# Mutations in an antibody Fv modelled against RlpA

The starting design was an antibody Fv that sat on endolytic peptidoglycan transglycosylase RlpA with all six CDR loops in contact. All structures and binding changes described here were computational predictions, not observations.

Target: MPLRHAARAALACLALAGSVPCAQAEVASWYGSGHRTANGERFAPDGLTAAHRSLPFGTRVRVTYGRRSVVVRINDRGPFIAGRAIDLSRGAARAIGLSGVGRVHLAILG

Starting design: VH: QVQLLQSGAELVRPGSSVKISCKASGYTLDDYFMHWVKQRPGQGLEWIGQISAFFGATHYNGNFRDKATLTADKSSSTAYMHLSSLTSEDSAVYFCARAKGTDRPIDYWGQGTLVTVSA VL: DIQMTQSPASLSVSVGETVTITCRASENIRNALIWYQQKQGKSPQLLVYAASRLADGVPSRFSGSGSGTQYSLKINSLQSEDFGSYYCQHLGLLLFTFGAGTKLEIK

Modelled complex:
């Protein structure tokens, strides 16, 4: 009997009877270079796209950094370094002022 | 052809400063981070810091925060490292090196610049 | 501060032998580990990233492995062009730390 969907998010939060699950802060980075993304598109560094290890290509994600947000489309794979959840295109990083690495909130929109 | 061409060797006195250049060609400086790495004779590699030419943002190893200053000039496609208050411990080869993103490995290295600090 | 302890410091081996170099981190670095090769008098070159992923153009006789605090670079069937120094590097959030290096010499 194969189990095909094991998308278990690690919850590192307070879990109480009847309590709200705690949101987990994620670490984002950005990249400005590439030729083809993992879904076969030309990388457009000033577009609104991102790399994610497992989200389906085409998934829309709202990325919030401080008081600013941007919606990106997943079209690439990575980051492959532990401790990073998402790797933004340069254009997405610029839109939220993420000049290096930073903690973000990710909201999957579909 | 990607190239990172660094300025030539420097022989300097203690207490002085030096500015090393790293001219990038074959790619757009704004698309990459530039790292700087120190290698003392017969010793290993030590990360100094990184700069994004696009944002003008820098991050430093704390051991170098008062020693090194990183800049970039987009119009000349050149990154710079300024080292101040030189001592014999600053005698080393210094590399510039690029990476695609903030958490990506270095994928191309300059040829190195020898700095010798001698009384 | 994360410290990277690389061993051995040097190793004398013959062409054709299998070599393993280790890198230990002072805390769990969750595969945020890179390997570089530096041939004598040359700049370093990327070999392995994310602990186990080979960089483009790197021969398949190289492999990286490990997790947590313990990581290894293995070279199967050593070739004459493989002699030189090898460095591990941790990619931290705000700090990138190199190991002290391993010098690989001809026996």

Numbering is sequential along each chain, and residues without a chain label belong to the target. The heavy-chain loops H1 and H2 lay against Trp30, Ser33 and the helix bearing Arg90 and Arg94. H3 followed the backbone of Trp30 and Gly32 and formed salt bridges with Arg84 and Asp87. The light chain covered Phe80 to Ala82 and reached Val101.

Each mutant was built on and compared with the template, the best design so far, which changed only where stated.

## 1. Heavy-chain G101T/T102P

Heavy-chain Gly101 grazed Trp30 and Tyr31, while heavy-chain Thr102 hydrogen-bonded to the Trp30 backbone. On this prediction, G101T/T102P would leave binding about the same. Proline, lacking an amide hydrogen and a hydroxyl, lost the Trp30 bonds, but the new threonine lay against both aromatic residues and may have compensated.

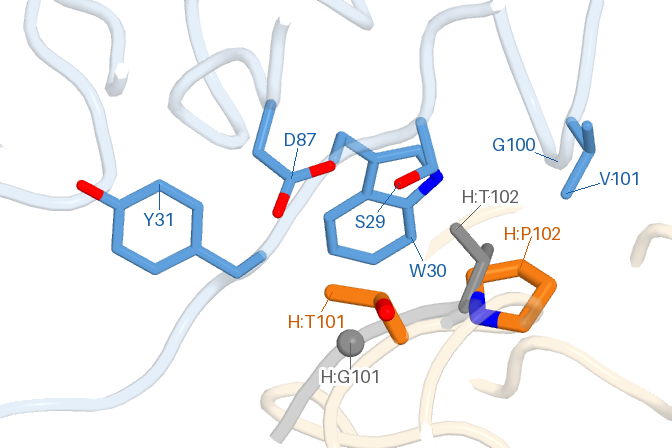
Heavy-chain G101T/T102P near Trp30 and Tyr31, with old side chains gray, new ones orange and target residues blue. These views use one predicted model apiece and draw its polar contacts as dashes; the text follows the consensus of the predictions, so the two can differ.

## 2. Heavy-chain D30Y/F54H

The heavy-chain Asp30 backbone hydrogen-bonded to Arg90, and heavy-chain Phe54 rested on Arg90 and Arg94. The predicted binding outlook was strongly negative. No reliable pose emerged, so contacts could not explain the loss.

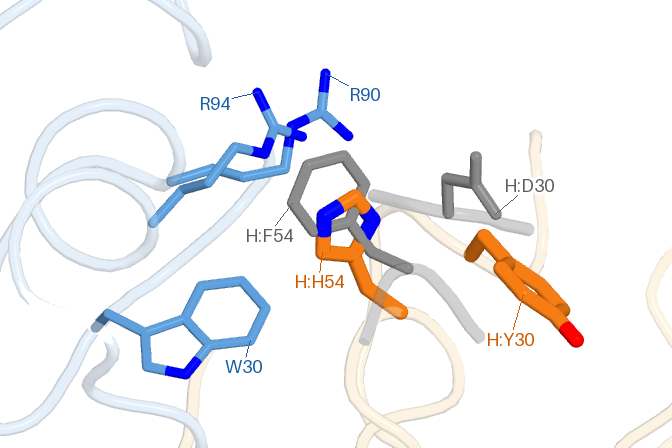
Heavy-chain D30Y/F54H near Trp30, Arg90 and Arg94.

## 3. Heavy-chain D31Y/light-chain L91M

Heavy-chain Asp31 formed a salt bridge with Arg90, and light-chain Leu91 contacted Ile81. Modelled with the target, the mutant seemed a stronger binder and became the template. Tyrosine spread over Gly32, Pro45 and Arg90, while methionine only brushed Ile81. Broad ring packing may have outweighed an exposed salt bridge, although neither mutation was tested alone.

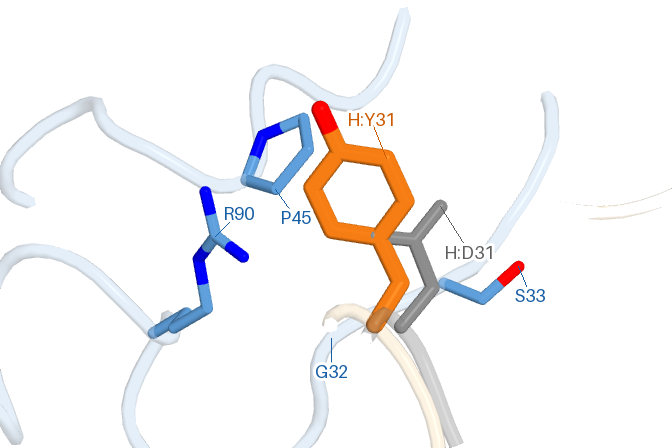
Heavy-chain D31Y near Gly32, Pro45 and Arg90.

## 4. Heavy-chain R104H/light-chain L94N

Heavy-chain Arg104 lay on Tyr31 and paired with the charge of Asp87; light-chain Leu94 touched His5 and Val101. The computed interaction benefited, and both mutations entered the template. Histidine retained Tyr31 and hydrogen-bonded to Asp87, while asparagine contacted Gly100 and bonded to the Val101 backbone. Either polar contact could have contributed.

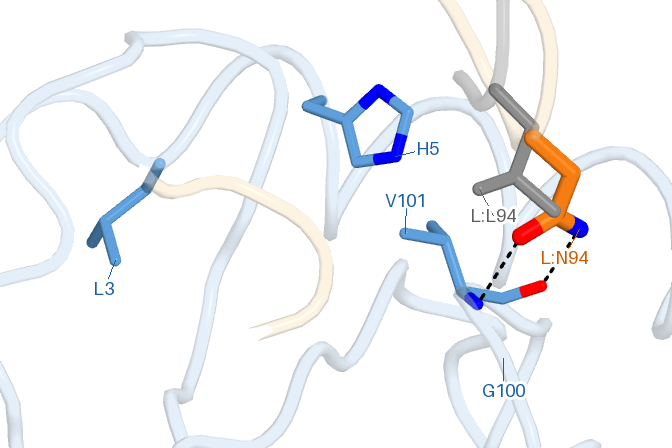
Light-chain L94N near His5, Gly100 and Val101.

## 5. Heavy-chain Y31H

Heavy-chain Tyr31 leaned on Pro45 and Arg90. Against the template, Y31H roughly tied on predicted affinity. Histidine kept the Pro45 contact and hydrogen-bonded to Arg90, suggesting that either ring suited this site.

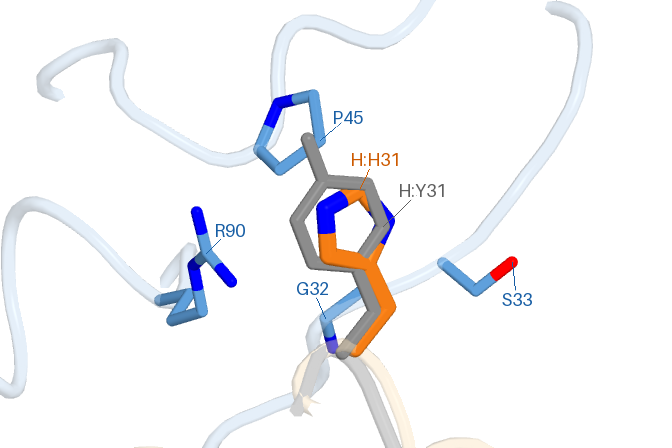
Heavy-chain Y31H near Pro45 and Arg90.

## 6. Heavy-chain F55V/light-chain N94D

Heavy-chain Phe55 nestled among Trp30, Ala93, Arg94 and Gly97 to Ser99, and light-chain Asn94 bonded to the Val101 backbone. On this prediction, the pair would make binding far weaker. The complex could not be placed with confidence. Valine may have underfilled the site, and aspartate lacks asparagine's side-chain hydrogen-bond donor.

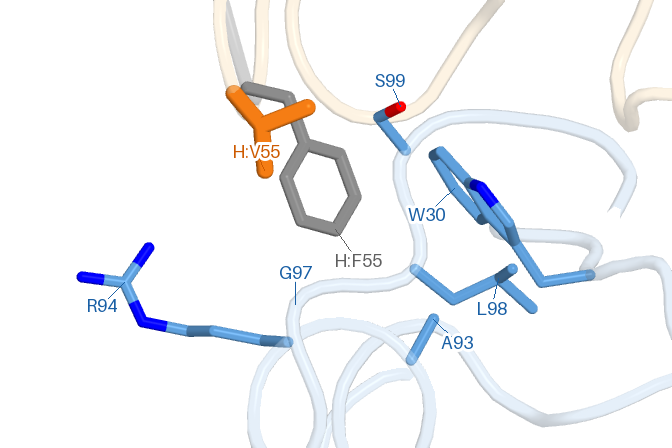
Heavy-chain F55V near Trp30, Ala93, Arg94 and Ser99.

## 7. Heavy-chain F54I/D103K

Heavy-chain Phe54 contacted Arg90 and Arg94, and heavy-chain Asp103 formed a salt bridge with Arg84. The computed outlook for binding was very poor, with no dependable pose. Lysine probably repelled Arg84, and losing a ring beside two arginines may have added to the cost.

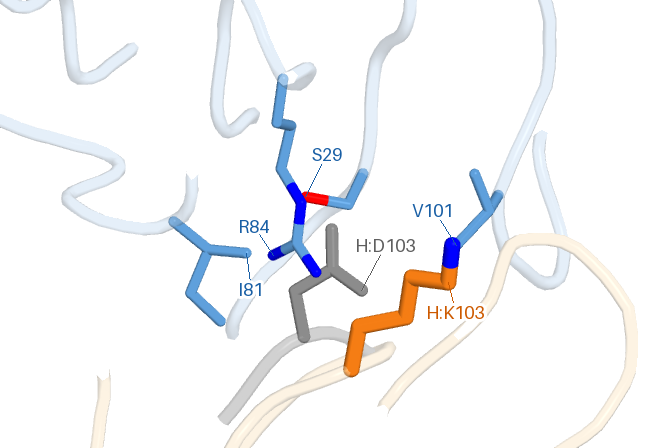
Heavy-chain D103K near Ser29 and Arg84.

## 8. Heavy-chain F33T

Heavy-chain Phe33 sat against Trp30. In the modelled complex, F33T appeared to bind more strongly, and it was carried forward. Threonine still touched Trp30 and gained no partners, so the contacts left the improvement unexplained. A smaller side chain may have eased crowding.

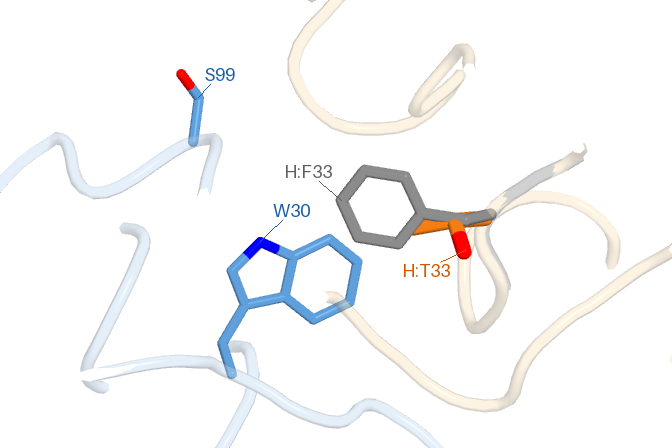
Heavy-chain F33T near Trp30 and Ser99.

## 9. Light-chain A32I/N94F

Light-chain Ala32 touched Ile81, and light-chain Asn94 bonded to the Val101 backbone. The predicted interaction suffered greatly. Phenylalanine lost that bond and scarcely reached Val101. Isoleucine met Ile81, but light-chain Met91 no longer did, so added bulk may have fitted poorly at either site.

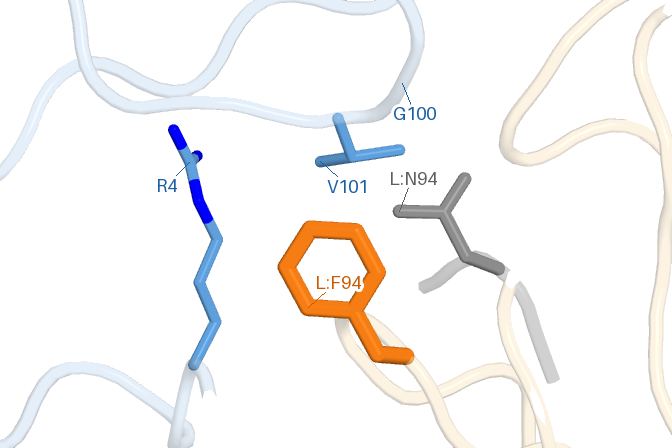
Light-chain N94F near Gly100 and Val101.

## 10. Heavy-chain T102L/light-chain R53N

Heavy-chain Thr102 bonded to Trp30 through both backbone and hydroxyl, and light-chain Arg53 lay on Phe80. Against the template, the mutant lost on predicted affinity. Leucine only skimmed Gly100 and Val101, and asparagine found no lasting partner. Either retreat could have been responsible.

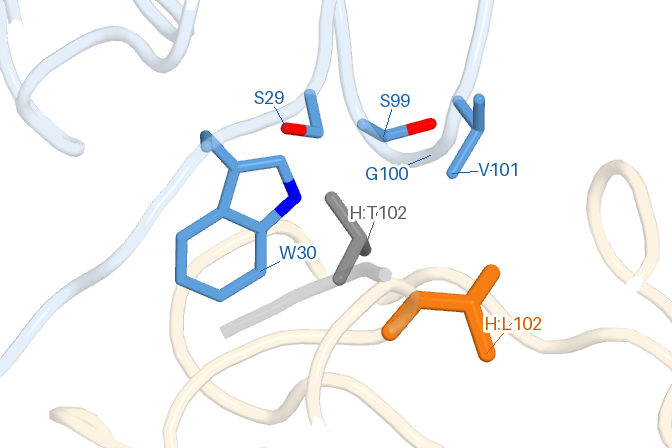
Heavy-chain T102L near Trp30, Gly100 and Val101.

## 11. Heavy-chain D30N/light-chain R30M

Heavy-chain Asp30 bonded to Arg90, and light-chain Arg30 touched Ala82. On this prediction, the mutations would make little difference to binding. Both contacts survived, and methionine also reached Gly83. A backbone bond and simple packing presumably required neither charge.

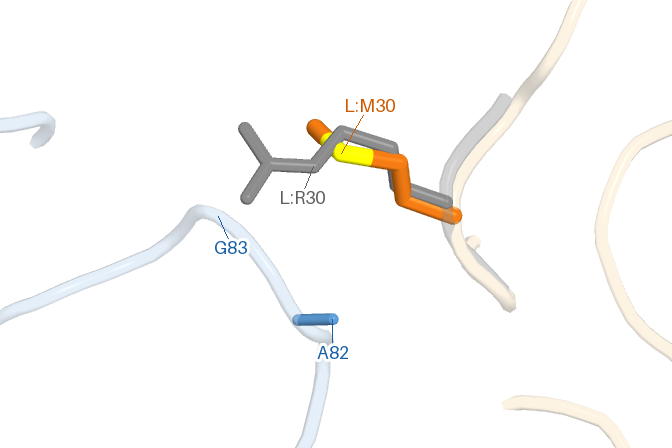
Light-chain R30M near Ala82 and Gly83.

## 12. Heavy-chain F54Y/T102D

Heavy-chain Phe54 rested on Arg90 and Arg94, and heavy-chain Thr102 bonded to Trp30. The predicted binding outlook was sharply negative. Tyrosine added a hydrogen bond to Arg94, whereas aspartate kept the backbone pairing with Trp30 but lost the side-chain bond. Burying a carboxylate against that strand was plausibly costly.

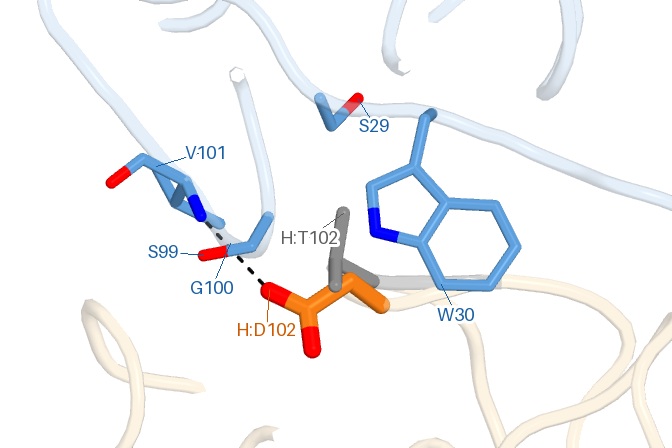
Heavy-chain T102D near Trp30 and Gly100.

## 13. Heavy-chain Y32H/light-chain N94L

Heavy-chain Tyr32 touched and hydrogen-bonded to Ser33, and light-chain Asn94 bonded to the Val101 backbone. Modelled with the target, the mutant seemed a weaker binder. Histidine kept the Ser33 bond without the packing, while leucine packed against Val101 without the bond. This was consistent with a useful role for the asparagine amide but did not isolate it.

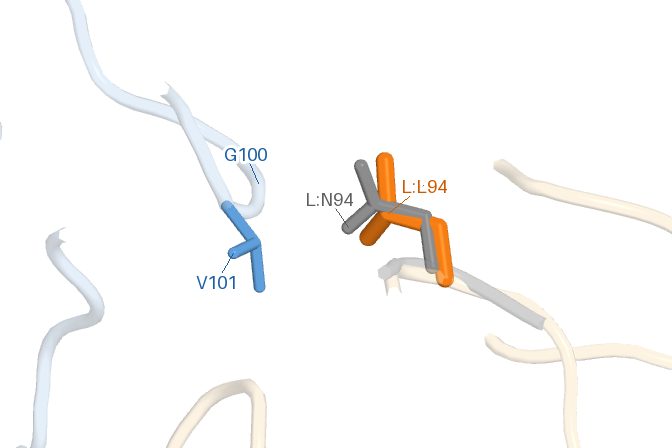
Light-chain N94L near Gly100 and Val101.

## 14. Heavy-chain F54Y

Heavy-chain Phe54 lay across Arg90 and Arg94. The computed interaction was essentially unaffected by F54Y, although the hydroxyl again bonded to Arg94. This pointed to heavy-chain T102D as the likely source of the loss in mutant 12.

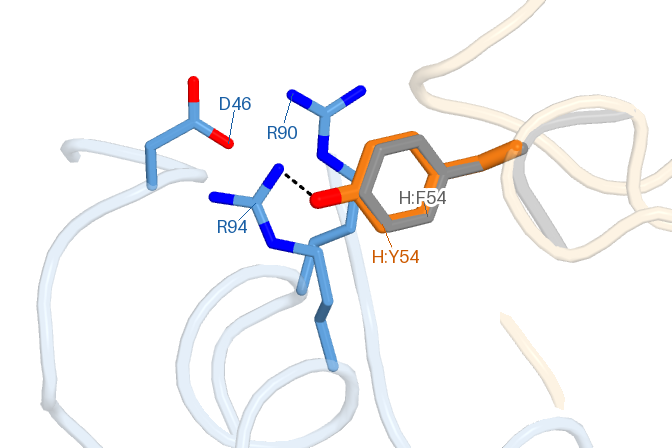
Heavy-chain F54Y near Asp46, Arg90 and Arg94.

## 15. Heavy-chain T102L/D103L

Heavy-chain Thr102 bonded to Trp30, and heavy-chain Asp103 paired with Arg84. Against the template, the mutant lost heavily on predicted affinity. Both leucines made packing contacts and backbone bonds, but the hydroxyl bond and salt bridge disappeared, as did the bond from light-chain Asn94 to Val101. Hydrophobic contact apparently could not replace these polar interactions.

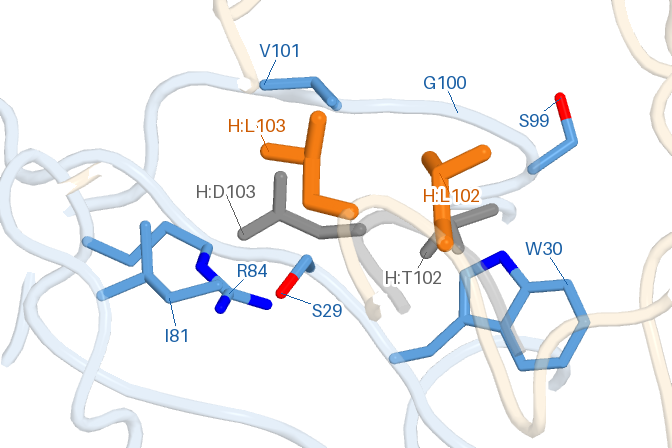
Heavy-chain T102L/D103L near Trp30, Arg84 and Val101.

## 16. Heavy-chain G101V/H104W

Heavy-chain Gly101 lightly touched Trp30 and Tyr31, and heavy-chain His104 engaged Tyr31 and Asp87. On this prediction, G101V/H104W would make binding much weaker. Valine gained contacts, but tryptophan held none consistently, and heavy-chain Lys100 lost its backbone bond to Gly32. The larger residues probably displaced H3.

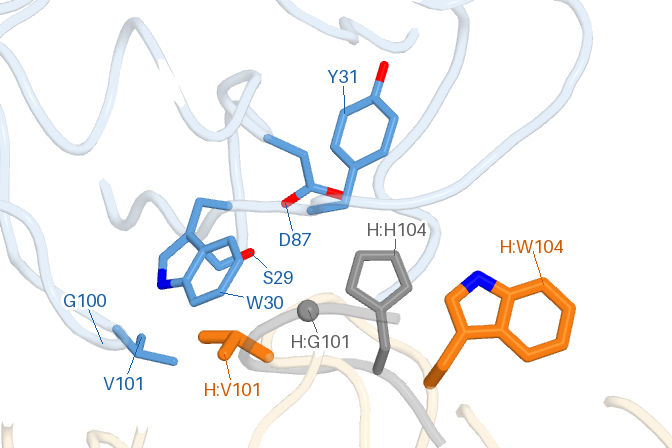
Heavy-chain G101V/H104W near Trp30, Tyr31 and Asp87.

## 17. Heavy-chain G101R/T102A

Heavy-chain Gly101 grazed Trp30 and Tyr31, and heavy-chain Thr102 bonded to Trp30. The modelled binding outlook was strongly negative. Arginine formed a salt bridge with Asp87, but the bonds to Trp30 and Gly32 vanished, and heavy-chain Asp103 approached the like-charged Asp87. The new charge pair seemingly could not offset the loop's disturbed fit.

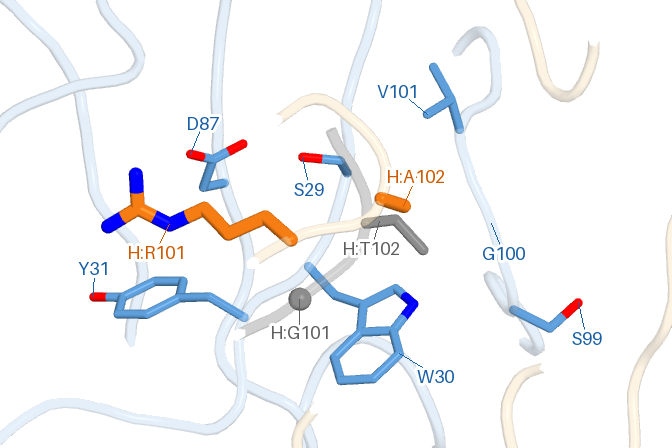
Heavy-chain G101R/T102A near Trp30, Tyr31 and Asp87.

## Final design and target preferences

The best design carried heavy-chain D31Y/F33T/R104H and light-chain L91M/L94N. It was predicted to bind far better than the starting design, with a confidently modelled interface.

Final design: VH: QVQLLQSGAELVRPGSSVKISCKASGYTLDYYTMHWVKQRPGQGLEWIGQISAFFGATHYNGNFRDKATLTADKSSSTAYMHLSSLTSEDSAVYFCARAKGTDHPIDYWGQGTLVTVSA VL: DIQMTQSPASLSVSVGETVTITCRASENIRNALIWYQQKQGKSPQLLVYAASRLADGVPSRFSGSGSGTQYSLKINSLQSEDFGSYYCQHMGLNLFTFGAGTKLEIK

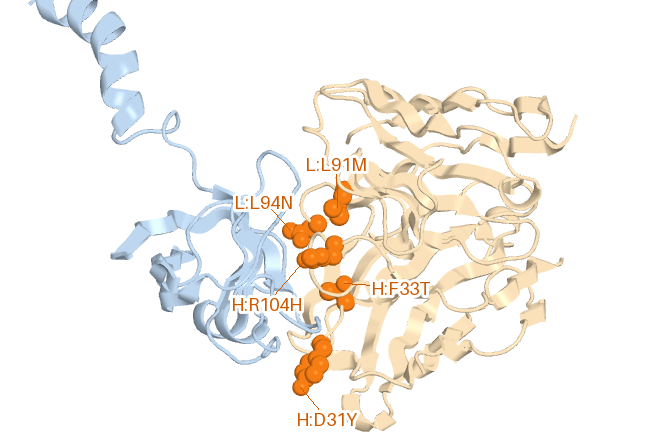
The final complex, with the target pale blue, the binder pale orange and side chains that differ from the start as orange spheres.

The predictions favored an H3 loop hydrogen-bonded along Trp30 to Gly32, with heavy-chain Thr102 supplying a hydroxyl, heavy-chain Asp103 an acid for Arg84, and heavy-chain His104 a polar ring for Tyr31 and Asp87. Around Arg90 and Arg94 they favored rings: tyrosine or histidine at heavy-chain 31, phenylalanine or tyrosine at heavy-chain 54, and phenylalanine at heavy-chain 55. Threonine in place of the bulky heavy-chain Phe33 was the only gain isolated to one mutation; most other preferences were inferred from pairs. The favored light chain packed over Phe80 to Ala82 and offered the Val101 backbone an amide from light-chain Asn94.

The predictions argued against an acid at heavy-chain 102 and against combinations that removed the heavy-chain Asp103 charge, shrank heavy-chain Phe55, enlarged heavy-chain 101 and 104 together, or replaced light-chain Asn94.